The target is the CYIR protein from Plasmodium, or possibly one domain of it.

Target sequence: MSLSSGSMDFSRLYLMSSKDLDSEKFYDALDSDFSNIHSYYPICNSELESKKKSDMIPICKKYLRFLDKSEFWGSTRNEYDVSLLLNYWLYDKLNDLFGAINTIEIEIGFGALQYIWAYNEKNQTHKPYYQKLKPNINIFKEPDWEKRKQLYEYYVDFDTLFKYAIIYDNYCEKYYKN

Starting binder sequence: MRRISGLTYDDFEDIFNYGSPKGQYDFFLEVLFNGDEDALDLLEEFLKDYLDRKRREERARRRA

Co-folded model of the target and the binder:
């Protein structure tokens, strides 16, 4: 009774402490404006094809910055494979831009970023992990993709969620004793 | 059609009790990407139970 957990309870804990979660740290790193982001503007400005090009350019620059670090990301896979989180981030950005009802525009956006990925491949020398970082809209065509996303993020975040659950247990035990 | 079906709770227990960390991760990814809806529900249930078991073990360790 002291602590009962369901998927709702885990989701609430996740939201309350999201800044410490590894999945959210990954998304925050992608959203960062640091690390010489402006150097990616010329490629995005010349090669990106979109109705909302000016709004897509920040997404494109952040994506290209991530792609240039593909060997680094490949070498960290003993923690988790970030290629799936990258696709969740891409979808979230395009969904914010176009709206969830505009699935065709989101798919076109993924296609535009696939072209950027292919264009930038010419600048890559021996980057075997790079192939996994191609945008993959098909993930979001599965009807259960949202549940799969929640489960994957839960797996990535498990150690942090456990730590917070222990802190919560300690707080509840203290309250009952007092 | 490419979905895994027929998994049981004991399949998860066996992997998480006896599998290597890499084997556990590979099994998790296999179920996540290729499991049917029932397999995903079992995975969710198992992970919640596993977290609760770890919490109970930690509380028992804290007691005098």
């Amino acid at each position: 009774m002291s602590l009962s957990s369901g998927s709702m309870d885990f989701s609430r804990l996740y939201l309350m402490s999201s800044k410490d979660l590894d999945s959210e740290k990954f998304y925050d790193a992608l959203d960062s404006d640091f690390s010489n982001i402006h150097s990616y503007y010329p490629i995005c400005n010349s090669e990106l094809e979109s109705k909302k090009k000016s709004d897509m350019i920040p997404i494109c620059k952040k994506y290209l910055r991530f792609l240039d670090k593909s060997e680094f990301w490949g070498s960290t896979r003993n923690e988790y494979d970030v290629s799936l989180l990258l696709n969740y981030w891409l979808y979230d950005k395009l969904n914010d831009l176009f709206g969830a009802i505009n699935t065709i525009e989101i798919e076109i956006g993924f296609g535009a970023l696939q072209y950027i990925w292919a264009y930038n491949e010419k600048n890559q020398t021996h980057k075997p992990y790079y192939q996994k970082l191609k945008p993959n809209i098909n993930i979001f065509k599965e009807p259960d993709w949202e549940k799969r996303k929640q489960l994957y993020e839960y797996y990535v975040d498990f150690d942090t969620l456990f730590k917070y659950a222990i802190i919560y247990d300690n707080y509840c035990e203290k309250y009952y004793k007092n | 059609m490419r979905r895994i079906s027929g998994l049981t709770y004991d399949d998860f227990e066996d992997i998480f009790n006896y599998g290597s960390p890499k084997g556990q991760y590979d099994f998790f990814l296999e179920v996540l990407f290729n499991g049917d809806e029932d397999a995903l529900d079992l995975l969710e249930e198992f992970l919640k139970d596993y977290l609760d078991r770890k919490r109970r073990e930690e509380r028992a360790r804290r007691r005098a």

All structures here were modeled rather than measured, so every effect on binding is a prediction.

## Variant 1: Asp41Met

Asp41Met left predicted affinity essentially unchanged from the starting design, which remained the parent, the best design so far. Asp41, on the binder's third helix, had formed a salt bridge with target Lys147, whereas methionine found no steady partner. Further along the helix, binder Arg59 and Arg62 lost their bridges to target Asp169 and Glu173, while Arg63 gained one to Glu173. The Asp41 bridge appeared dispensable, perhaps because binder Glu44 also paired with Lys147.

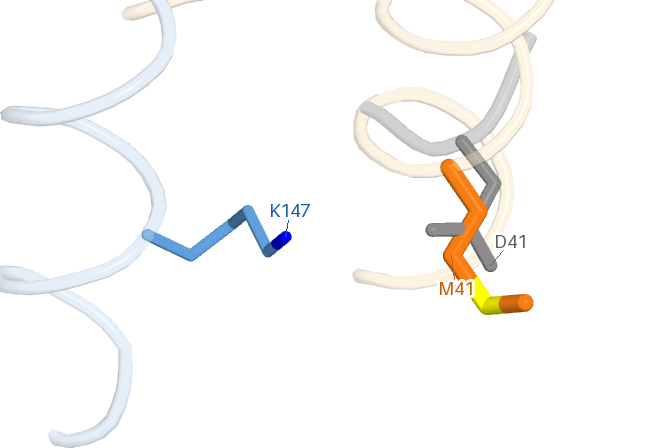
Asp41Met beside target Lys147, with the old side chain in gray, the new one in orange and the target residue in blue. Here and below, any dashes link polar atoms that lie close in one sampled model; some don't hold up in repeat predictions, and the text doesn't count them.

## Variant 2: Asp41Tyr

The calculation was indifferent to Asp41Tyr, and the parent kept its aspartate. Tyrosine lay against target Lys147 in place of the salt bridge, and binder Arg62 again lost its link to target Glu173. Lysine offers a hydrocarbon stem as well as a charge, so it can partner either a ring or an acid.

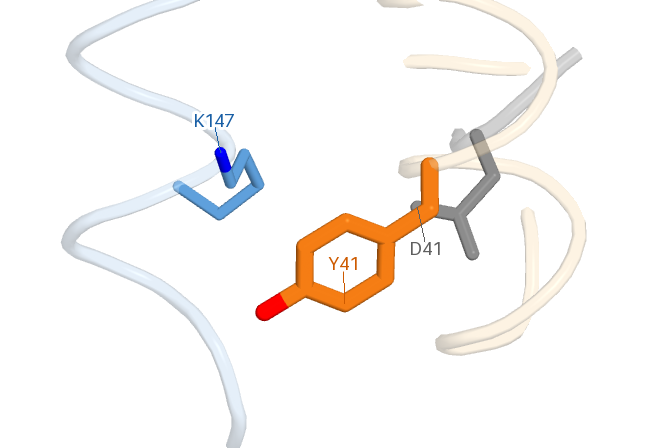
Asp41Tyr with target Lys147.

## Variant 3: Arg2Met/Tyr50Trp

With Arg2Met/Tyr50Trp, predicted affinity rose sharply, and this variant became the parent. Position 2, in the binder's N-terminal loop, had no steady target contact as either residue. Position 50, on the third helix, rested against target Phe158 both before and after. The larger indole may have covered that phenyl ring more fully, but the substitutions were not tested separately, so neither could be credited alone.

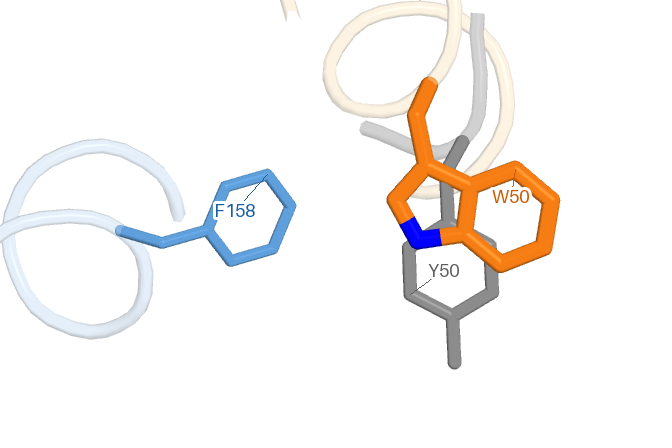
Tyr50Trp with target Phe158.

## Variant 4: Gln24Arg

Gln24Arg was favored by the calculation and was carried forward. Gln24, on the binder's second helix, had made no lasting contact with the target. Arginine just grazed target Tyr155, while binder Leu40 lost its packing against target Asp144. A guanidinium group can interact well with an aromatic ring, but such a marginal contact did not convincingly explain the gain.

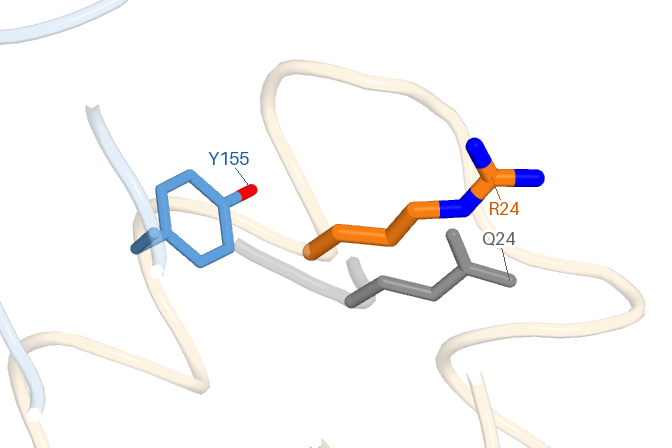
Gln24Arg with target Tyr155.

## Variant 5: Asp52Ala

Predicted affinity fell steeply with Asp52Ala, so the parent was retained. Asp52, on the binder's third helix, had only brushed target Met8, and alanine made no steady contact. That small difference hardly accounted for the result. The carboxylate may have mattered within the binder, where it could offset nearby positive residues such as Lys48, Arg55 and Arg56.

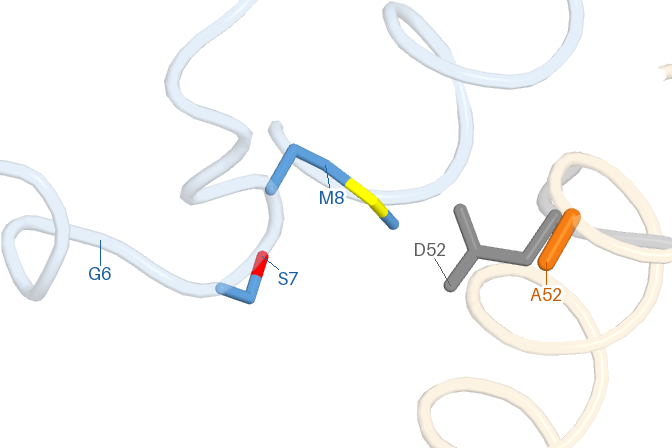
Asp52Ala with target Gly6, Ser7 and Met8.

## Variant 6: Glu58Lys

The predicted effect of Glu58Lys was strongly negative, and it was dropped. Glutamate, further along the binder's third helix, had lain across target Phe162 and Ile166. Lysine kept only Ile166, while binder Arg55 picked up Phe162. The altered packing may have contributed, as may the charge reversal, which put another cation into a stretch of the binder already rich in lysine and arginine.

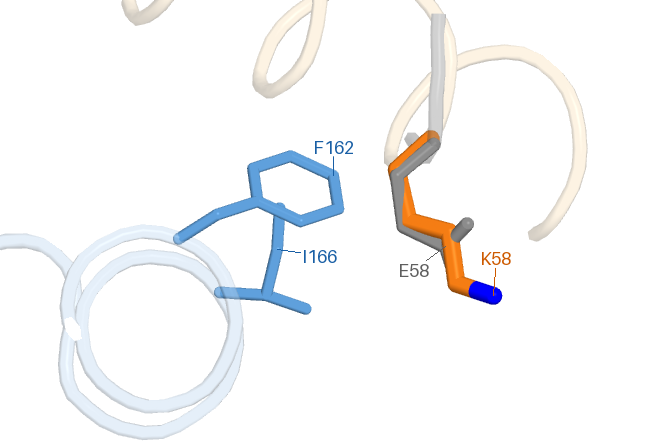
Glu58Lys with target Phe162 and Ile166.

## Variant 7: Tyr25Arg/Leu40Tyr

Tyr25Arg/Leu40Tyr was heavily disfavored by the calculation and was not kept. The complex could not be modeled reliably, leaving only the parent's contacts to interpret. Tyr25, on the binder's second helix, had packed against target Tyr80 and Tyr155 and hydrogen-bonded to Tyr152, to Tyr155 and to the backbone of Asp81. Binder Leu40, on the third helix, had leaned on target Arg148. A flexible arginine would struggle to reproduce that combination of ring packing and hydrogen bonding, although the bulkier residue at position 40 could also have been responsible.

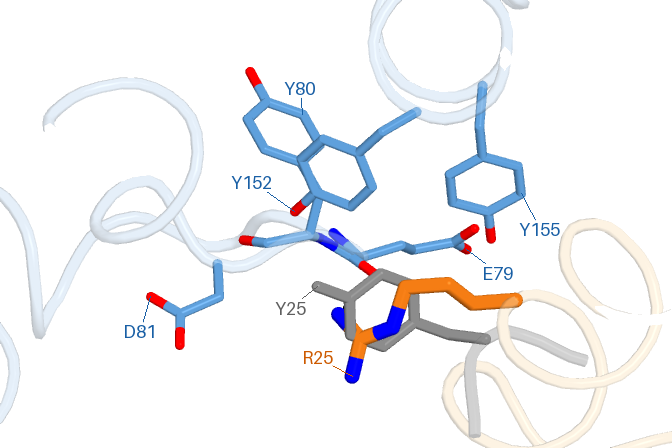
Tyr25Arg with target Glu79, Tyr80, Asp81, Tyr152 and Tyr155.

## Variant 8: Phe28Met/Asp52Ser

For Phe28Met/Asp52Ser, predicted affinity dropped far below that of the parent, which stayed in place. No dependable binding arrangement emerged. Phe28, on the binder's second helix, had nestled among target Leu151, Tyr152 and Tyr155, a surface well suited to a flat hydrophobic ring. Methionine would keep the hydrophobicity but not the shape. However, this variant also removed binder Asp52 from beside target Met8, and replacing that aspartate alone had already been costly.

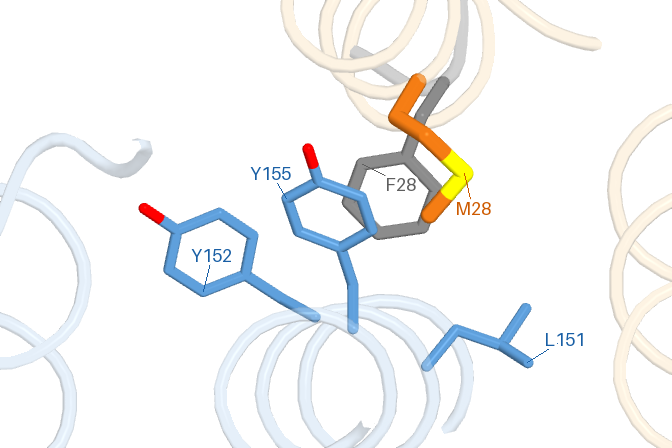
Phe28Met with target Leu151, Tyr152 and Tyr155.

## Variant 9: Phe28Met/Lys48Arg

The calculation strongly disfavored Phe28Met/Lys48Arg, and both substitutions were discarded. Again the binder's placement was too uncertain to read contacts from. Lys48, on the binder's third helix, had made only glancing contact with target Tyr154, and arginine preserved its charge. Loss of the Phe28 ring, shared with the previous variant, was therefore the likelier cause, though Phe28Met was never tested alone.

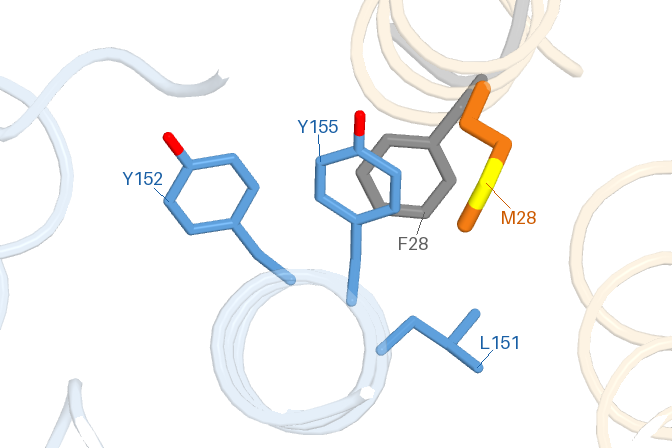
Phe28Met, from the variant also carrying Lys48Arg, with target Leu151, Tyr152 and Tyr155.

## Variant 10: Arg24Leu/Leu51Val

Arg24Leu/Leu51Val had a large negative predicted effect, and the parent was unchanged. This variant also lacked a trustworthy model of the complex. It removed the previously favored binder Arg24 from the edge of target Tyr155 and shortened binder Leu51, which had reached from the third helix to target Phe158 and Phe162. Valine might have fallen short of those rings, and its β-branching is less suited to a helix, but either substitution could have done the damage.

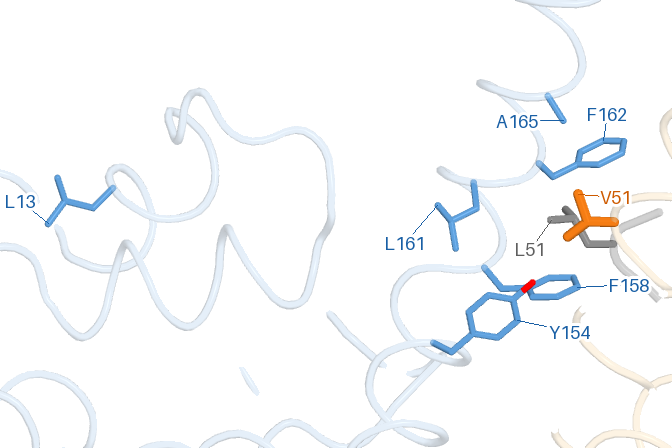
Leu51Val with target Leu13, Tyr154, Phe158, Leu161, Phe162 and Ala165.

## Variant 11: Phe33Leu

Predicted affinity rose with Phe33Leu, making this the new parent. Phe33, at the end of the binder's second helix, had packed against target Leu84. With leucine, the contact was instead a backbone hydrogen bond to target Arg148. Binder Gly35 regained its own backbone bond to Arg148, while binder Leu29 lost contact with target Tyr152. The smaller side chain may have let the helix end and the following loop settle around the arginine.

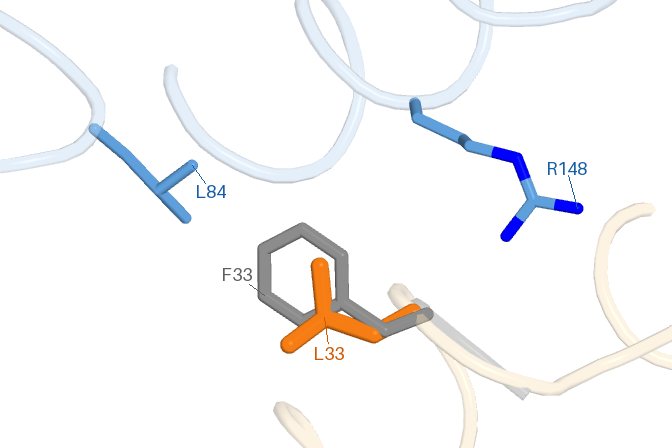
Phe33Leu with target Leu84 and Arg148.

## Variant 12: Phe28Tyr/Leu47Ile

Phe28Tyr/Leu47Ile lowered predicted affinity substantially and was set aside. Binder Tyr28 hydrogen-bonded to the backbone of target Leu151 and still packed against Leu151 and Tyr155, but no longer against Tyr152. On the third helix, Ile47 kept the packing on target Tyr154 and added Phe158, but lost the backbone hydrogen bond that Leu47 had made to Tyr154.

Elsewhere, binder Leu29 regained target Tyr152, and binder Leu40 and Glu37 came close to target Asp144, the glutamate bringing like charges together. The added hydroxyl or the shifted branch point may have disturbed a close fit, which the new contacts did not make up for.

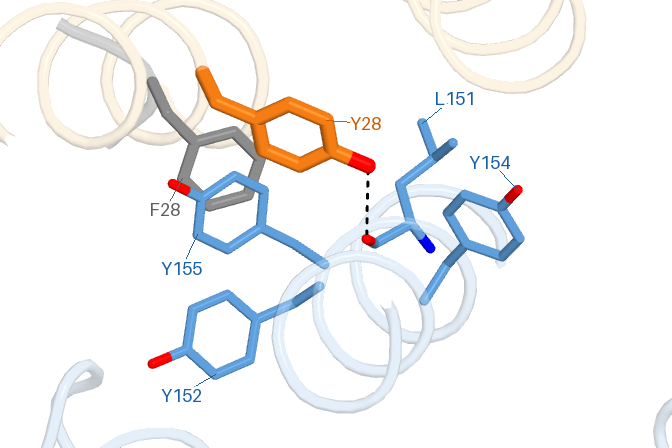
Phe28Tyr with target Leu151, Tyr152, Tyr154 and Tyr155.

## Variant 13: Leu32Val/Arg55Val

The predicted effect of Leu32Val/Arg55Val was positive, and both substitutions entered the parent. On the binder's second helix, Val32 kept the packing and backbone hydrogen bond to target Arg148 but gave up Leu151 and Tyr152. On the third, Arg55 had touched target Ala165 and formed a salt bridge with Asp169, whereas valine sat against Phe162.

Binder Leu29 and Leu51 gained packing on target Tyr152 and Phe10, respectively, and binder Arg62 lost a hydrogen bond to target Asn170. The shorter side chains may have allowed neighboring hydrophobic residues to seat better, though their separate contributions were unresolved.

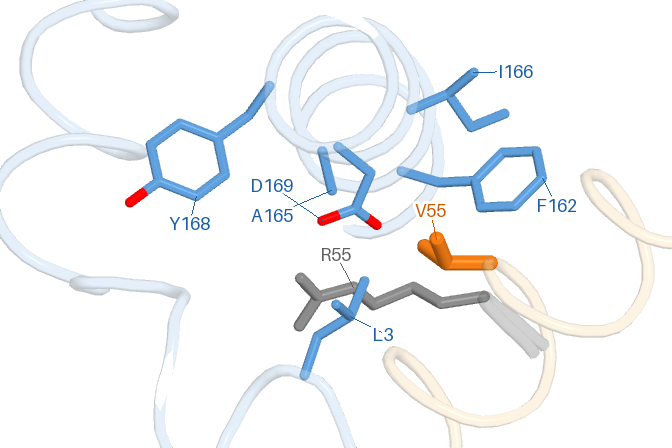
Arg55Val with target Leu3, Phe162, Ala165, Ile166, Tyr168 and Asp169.

## Variant 14: Gly23Asp

Gly23Asp was neutral in the calculation and was not adopted. Neither glycine nor aspartate at this position on the binder's second helix made steady contact with the target, consistent with a site that could accept a charge without affecting the interface.

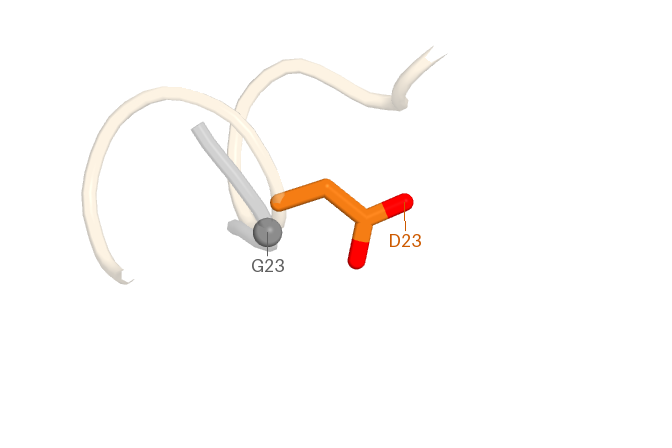
Gly23Asp, with no target residue near enough to be drawn.

## Variant 15: Arg59Lys

Predicted affinity held steady with Arg59Lys, so the parent kept arginine. Both residues, late in the binder's third helix, formed a salt bridge with target Asp169, while the packing shifted from Asp169 to Ile166. Either long cationic side chain seemed sufficient here.

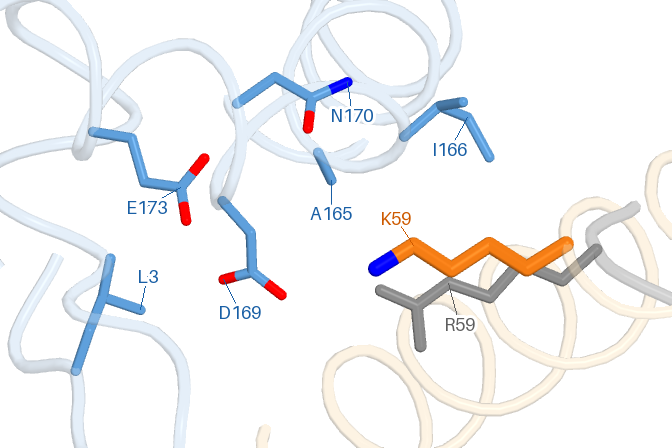
Arg59Lys with target Leu3, Ala165, Ile166, Asp169, Asn170 and Glu173.

## Variant 16: Phe27Tyr/Arg59Lys

Phe27Tyr/Arg59Lys had no appreciable predicted effect and did not replace the parent. Binder Lys59 again paired with target Asp169 and lay against Ile166, while binder Leu43 lost contact with target Leu151. Position 27, on the binder's second helix, did not steadily engage the target with either ring, which probably explained why the hydroxyl was tolerated.

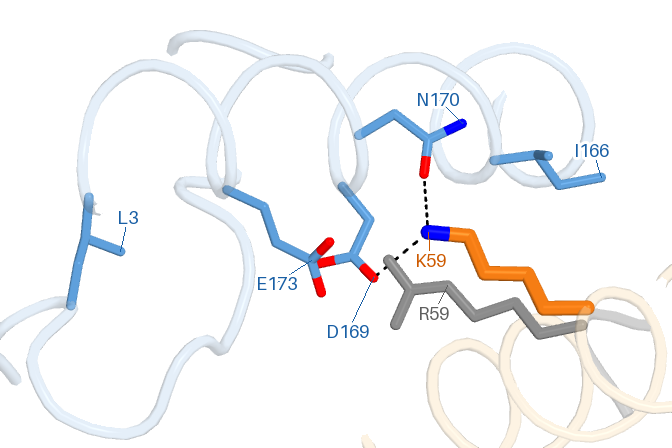
Arg59Lys with target Leu3, Ile166, Asp169, Asn170 and Glu173.

## Variant 17: Val55Leu

With Val55Leu, predicted affinity fell, and valine was retained. Leucine packed against target Ala165 and Ile166 instead of Phe162, and binder Glu58 lost Phe162 as well. Binder Arg62 gained a salt bridge to target Asp169 and a hydrogen bond to Asn170, without making up the difference. Like the arginine it had replaced in variant 13, valine's longer substitute reached toward Ala165, suggesting that a compact side chain fitted better against Phe162.

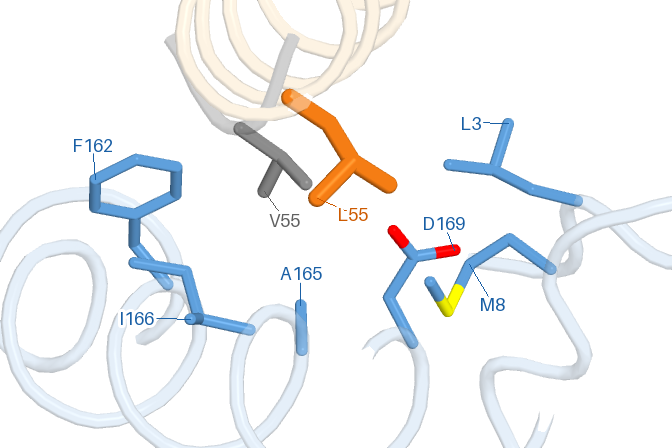
Val55Leu with target Leu3, Met8, Phe162, Ala165, Ile166 and Asp169.

## What the predictions favor

The best design was variant 13, which carried Arg2Met/Gln24Arg/Leu32Val/Phe33Leu/Tyr50Trp/Arg55Val. Its interface was modeled with confidence, and its predicted affinity was far above that of the starting design.

Final binder sequence: MMRISGLTYDDFEDIFNYGSPKGRYDFFLEVVLNGDEDALDLLEEFLKDWLDRKVREERARRRA

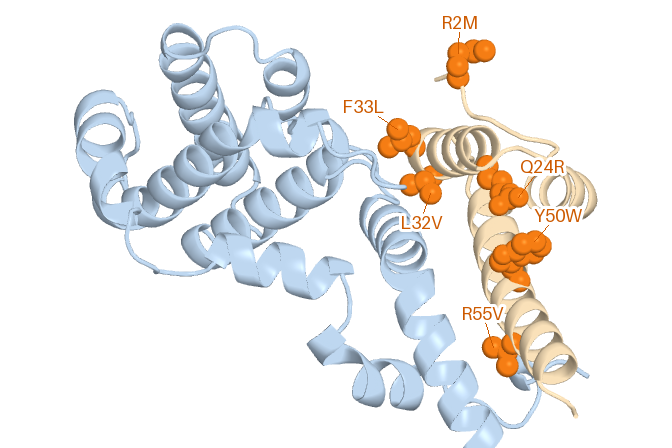
The whole final complex, with the target in pale blue, the binder in pale orange and the side chains that differ from the start as orange spheres.

The predictions favored two binder helices covering a largely aromatic target surface. On the second helix, Tyr25 supplied a ring and hydrogen bonds around target Tyr80, Asp81, Tyr152 and Tyr155, while Phe28 supplied a nonpolar ring against Leu151, Tyr152 and Tyr155. Arginine was preferred to glutamine at binder position 24. Modest aliphatic residues suited positions 32 and 33, where the backbone at Val32 and Gly35 engaged target Arg148 and, in the final model, Leu33 packed against target Leu84.

On the third helix, the favored arrangement put Leu47 on target Tyr154, Trp50 on Phe158, Leu51 among Phe10, Phe158, Leu161 and Phe162, and a compact valine at position 55 against Phe162. Salt bridges flanked this surface, from binder Asp41 and Glu44 to target Lys147 and from binder Arg59 to target Asp169. Position 41 tolerated uncharged residues, and position 59 accepted lysine.

The calculations argued against replacing binder Asp52 with alanine, reversing the charge of Glu58 or lengthening Val55 to leucine. They also cautioned against altering Tyr25, Phe28, Leu40, Leu47 or Leu51, even conservatively, although that evidence came only from paired substitutions.